Side chains at the interface of a DprA minibinder

A phenylalanine sits in a loop of our target, right beside an isoleucine, offering a hydrophobic surface to an approaching helix. The target is the DNA-protecting protein DprA from unclassified Elusimicrobiota, and the binder is a three-helix minibinder of 68 residues.

Target sequence: MFNELKAKVLLNMIPEIGSIRANNLLTHFGSAAAVLESNINELQSVEDIGPGLAKKIIEGREKIDIEKELDCAKKSGVEIIVSDSQKYPPQLKVISDPPIVIYAWGKFVPDDIFSVAMVGTRKPTSYGLIVVEKLTKEFSEMNVTVVSGLARGIDTKAHWTAIKSGGRTIAVLGNGLNRYYPPENSRLEKVIAENSGVVLSEFPMNVSPDRSNFPRRNRLIAALSLGTIVVEGDEKSGALITARCSVEQGKDVFAVPGSIFSKYSRGPHRLIKYGAKLVESAEDIVEEISVLAEQIKKGTKERKKSREELPLLNSLEKDILSDIEGQPEGMSIDKLQELTKRRFSELSEPLISLEMKGLIKSIPGKAYVKI

Starting binder: MTAEERVRARQEAFSEAFLAMLEFSPRFQALSEGEQERTVRAFRREMPRAYPRVMRILRRRQAEDRRR

Every structure and change in binding here is computed, and none has been checked by measurement. Each candidate adds mutations to the template, meaning the best binder so far.

How does binding shift, if at all, with R44E/I57L in helix 3?

Result: It is predicted to shift far downward, so the template stays. Binder R44 has no steady partner, while I57 rests against target V247, Y274, G275 and A276. The candidate has no reliable bound structure, and we cannot separate the charge reversal from the change in branching.

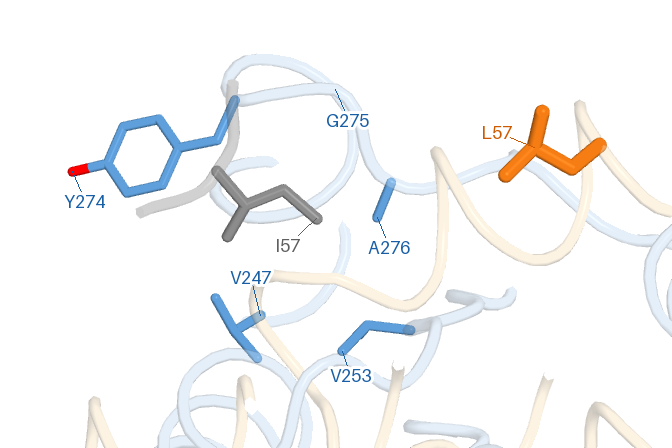
I57L overlaid on the template pose near target V247 and Y274, with the old side chain gray, the new one orange and target residues blue. The close-ups each come from a single predicted structure, whose polar contacts are dashed; the text counts only contacts that most of the models share.

Is P26D, in helix 2, a tighter or a looser binder than the template?

Result: Much looser, by prediction, and it is dropped. The proline lies against target P110. Aspartate replaces a rigid ring with a charge, but where it would sit is uncertain, and the contacts do not explain the loss.

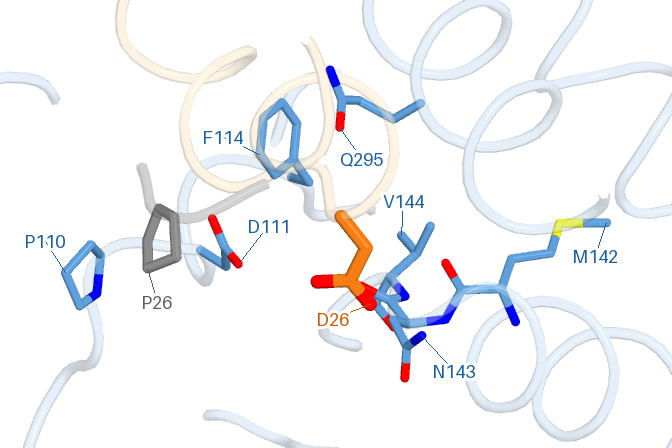
P26D overlaid on the template pose near target P110, D111 and F114.

Is R27F, also in helix 2, harmful or helpful?

Result: Very harmful to predicted binding, so arginine stays. It touches target D111, F114 and Q295 and hydrogen-bonds to the backbone of M142 and N143. Phenylalanine cannot donate those bonds, which may be why no convincing complex emerges.

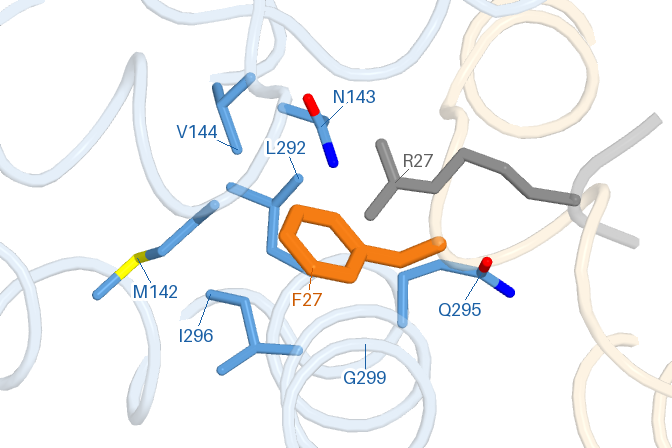
R27F overlaid on the template pose near target M142, N143 and Q295.

Would the binder bind better or worse after L22K in helix 1?

Result: Far worse, in the model, and we keep leucine. It nestles against target I113 and F114, the hydrophobic pair we began with. The candidate cannot be placed reliably, plausibly because burying a charge there is costly.

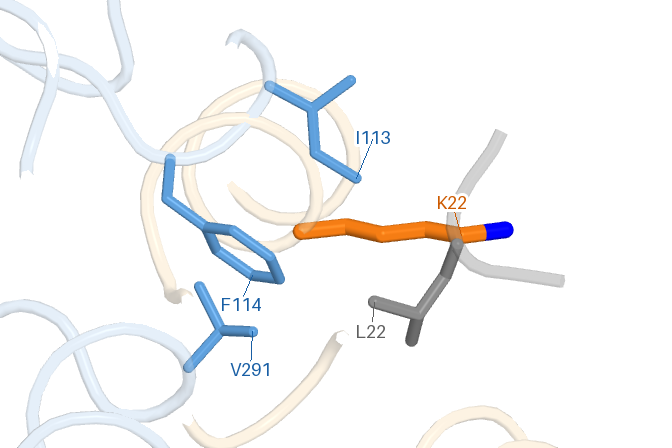
L22K overlaid on the template pose near target I113, F114 and V291.

Which way, if any, does binding move with F18L/F24Y in helix 1?

Result: Steeply downward, as computed, and neither mutation is kept. Binder F18 spans target I113, F114, L226 and V291, whereas F24 only grazes P110. Leucine may underfill that broad patch, but the new arrangement is uncertain and either mutation could contribute.

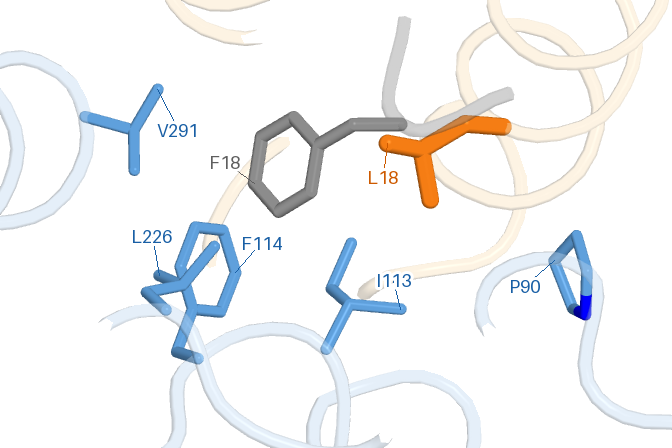
F18L among target I113, F114, L226 and V291.

Does R10S/E64D bind more tightly or more loosely than the template?

Result: More tightly, by prediction, and it becomes the template. In helix 1, serine keeps the arginine's contact with target Q249. In helix 3, the shorter aspartate gives up a salt bridge to target R270 but retains the hydrogen bond to Y274 and now rests against that residue. Binder A17 also gains contact with target V94. Neither mutation can take the credit alone.

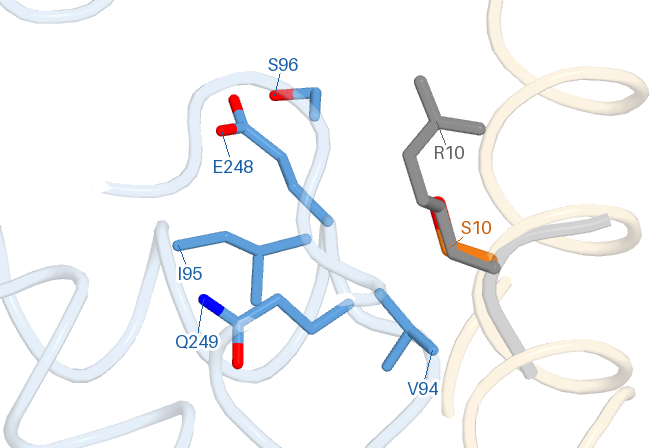
R10S near target V94, E248 and Q249.

Does S10R/F43L harm or help?

Result: It greatly harms modelled binding and is set aside. Binder S10 touches target Q249, and F43, in helix 3, meets V291. The candidate has no dependable placement. Since the starting binder docks with R10, suspicion falls on losing the aromatic ring, though that remains an inference.

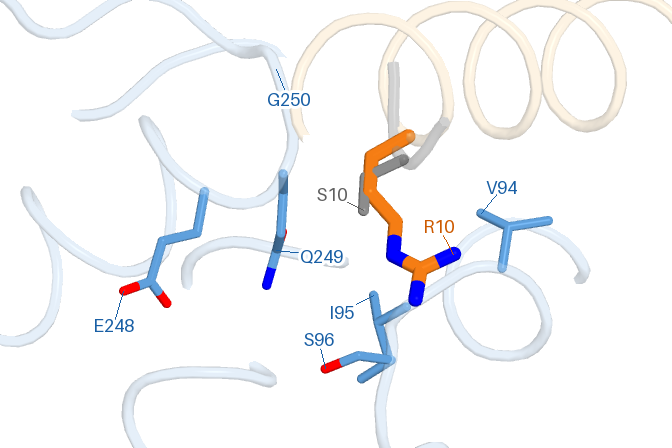
S10R near target V94, Q249 and G250.

Would binding be better or worse after Q11H/A17E in helix 1?

Result: Neither; it is expected to be similar, so the template stands. Histidine preserves the glutamine's hydrogen bond to the backbone of target G250, though with less packing. Glutamate touches target P90 and V94 as alanine does, and binder F14 also reaches V94. Largely preserved contacts may explain the tie.

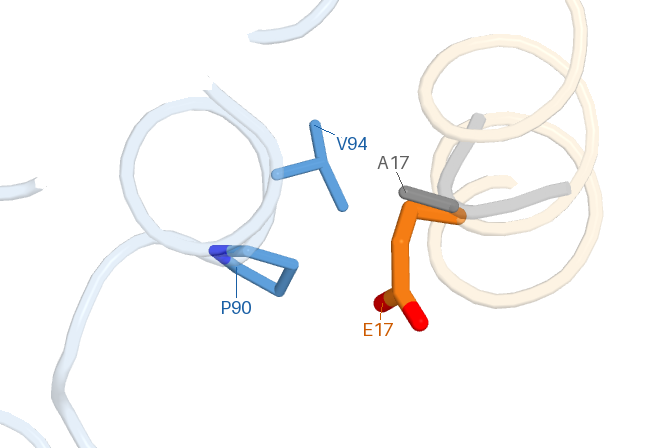
A17E beside target P90 and V94.

How does binding shift, if at all, with P26Q?

Result: Sharply downward, in the prediction, and proline remains. Its contact with target P110 gives way to a complex too uncertain to interpret. Glutamine is neutral, so negative charge cannot account for both losses at this position.

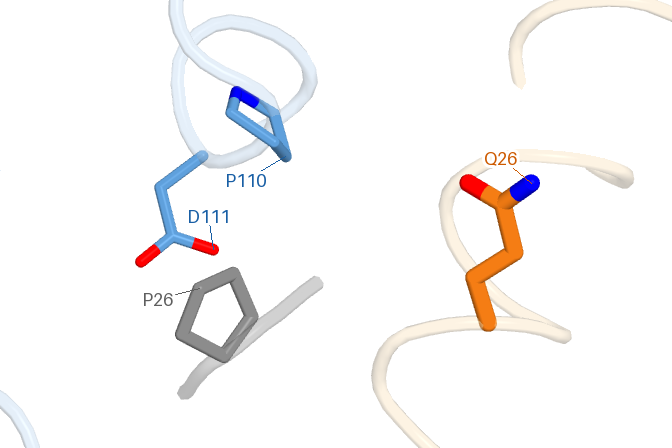
P26Q overlaid on the template pose beside target P110 and D111.

Relative to the template, is E46R in helix 3 tighter or looser?

Result: Far looser, as modelled, and it is discarded. The glutamate touches target I289 and hydrogen-bonds to both the backbone and side chain of S290. Arginine turns an acceptor into a donor and may lose those bonds without compensation, although no trustworthy structure shows this.

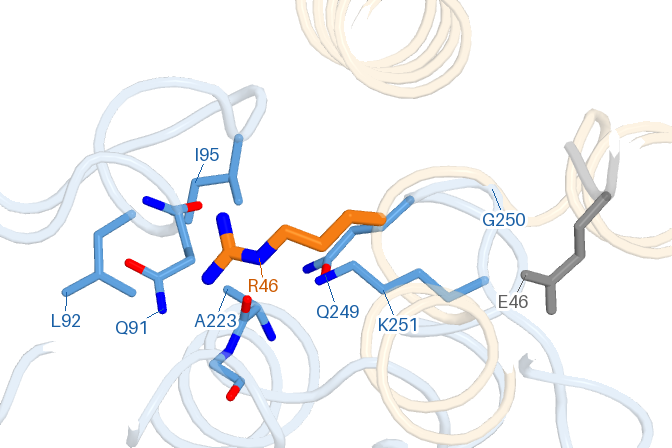
E46R overlaid on the template pose near target Q91, Q249 and K251.

Is L22V/R53V harmful or helpful?

Result: Severely harmful, by computation, leaving the template unchanged. Binder L22 covers target I113 and F114, and R53, in helix 3, forms salt bridges with D252 and E288. Valine shortens the first side chain and removes the charge of the second. Either could explain why the candidate finds no clear docking position.

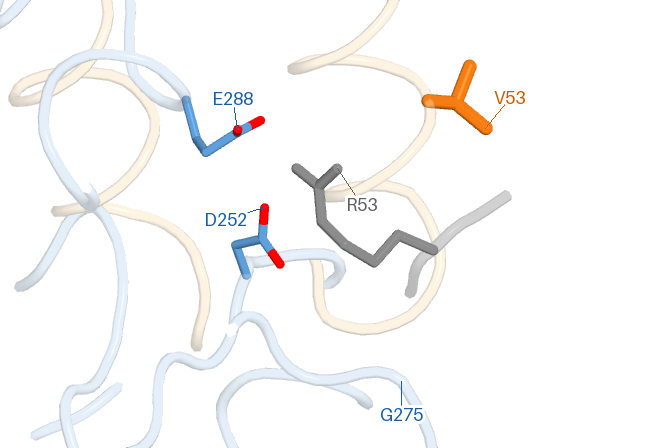
R53V overlaid on the template pose near target D252, G275 and E288.

Would the binder do better or worse with D64H?

Result: Neither; predicted binding is about the same, and aspartate stays. Histidine loses the hydrogen bond to target Y274 but still leans on that residue, suggesting the bond is dispensable.

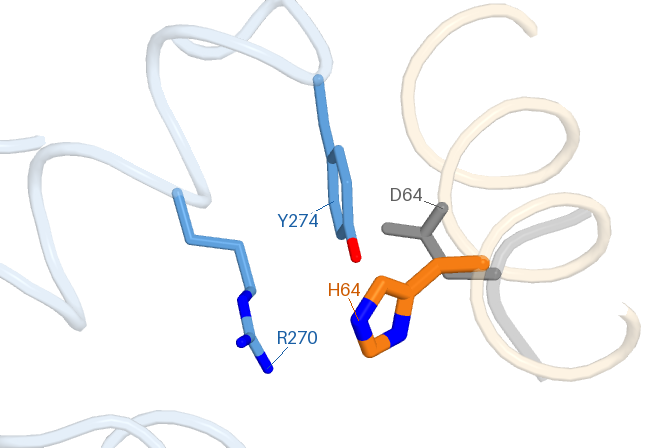
D64H beside target R270 and Y274.

Does binding move with R61Q in helix 3, and in which direction?

Result: It is predicted to move upward, and this becomes the template. The arginine forms a salt bridge with target E248 but also sits close to the positive R244. Glutamine forfeits the bridge while keeping contact with R244 and Y274, and binder D65 now pairs with R244. Relief from repulsion, together with that new pair, probably outweighs the loss.

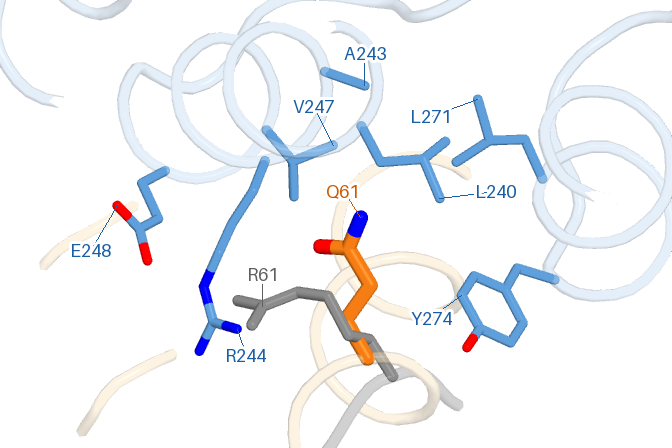
R61Q near target R244, E248 and Y274.

Is E46Y a tighter or a looser binder than this template?

Result: Tighter, as computed, and we carry it forward. The glutamate's hydrogen bond to target S290 goes, while tyrosine fits against L226, D252 and I289 and hydrogen-bonds to the backbone of L226 and D252. A ring tipped with a hydroxyl seems to suit this partly polar site.

Elsewhere, binder A42 trades a backbone hydrogen bond to target S290 for contact with V291, and binder A50 and R53 settle against target D252. Binder V7 loses touch with target E248, and binder E35 loses its salt bridge to target K298.

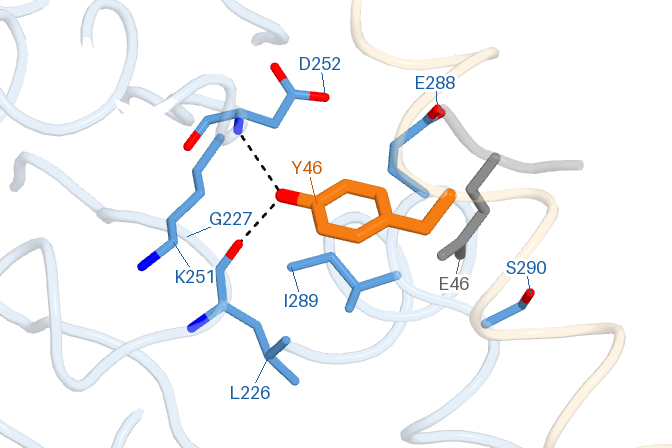
E46Y among target L226, D252, I289 and S290.

Does F24E/P26E harm or help?

Result: Neither, apparently; predicted binding is similar, and the template holds. Binder position 24 still only brushes target P110, while position 26 exchanges its P110 contact for a hydrogen bond from its own backbone to target D111. Proline is therefore not always required. The contacts leave unclear why glutamate is tolerated when aspartate and glutamine are not, and both the template and position 24 differ here.

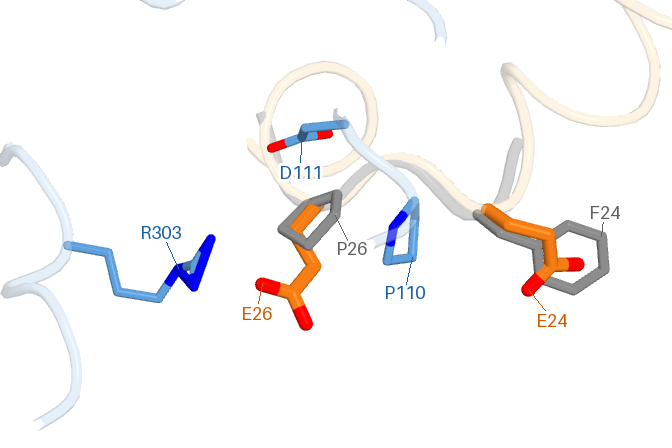
F24E/P26E near target P110, D111 and R303.

The best design overall carries R10S/E46Y/R61Q/E64D and is predicted to bind far better than the start.

Final binder: MTAEERVRASQEAFSEAFLAMLEFSPRFQALSEGEQERTVRAFRRYMPRAYPRVMRILRRQQADDRRR

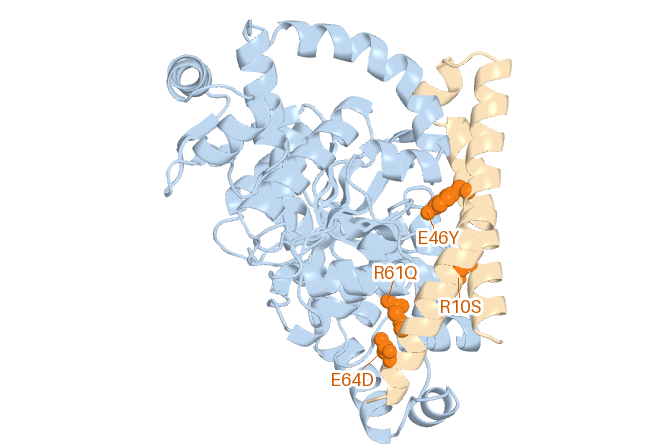
The final complex, with the target pale blue, the binder pale orange and side chains that differ from the start as orange spheres.

What, then, does this target want? The predictions favor large hydrophobic side chains on helix 1, where binder F14, F18, M21 and L22 cover the surface around target P90, I113, F114 and L226, with F43 of helix 3 against target V291. They favor arginine at binder position 27, for the backbone of target M142 and N143, and at 53, for the acidic D252 and E288.

Along helix 3, they favor tyrosine at 46 for both packing and hydrogen bonding, and neutral glutamine at 61, with binder D65 pairing with target R244. Binder I57 and D64 meet target Y274, though 64 also accepts histidine. They argue against positive charge at binder positions 22, 46 and 61 and against phenylalanine at 27, and they advise caution in replacing P26 or shrinking the hydrophobic side chains.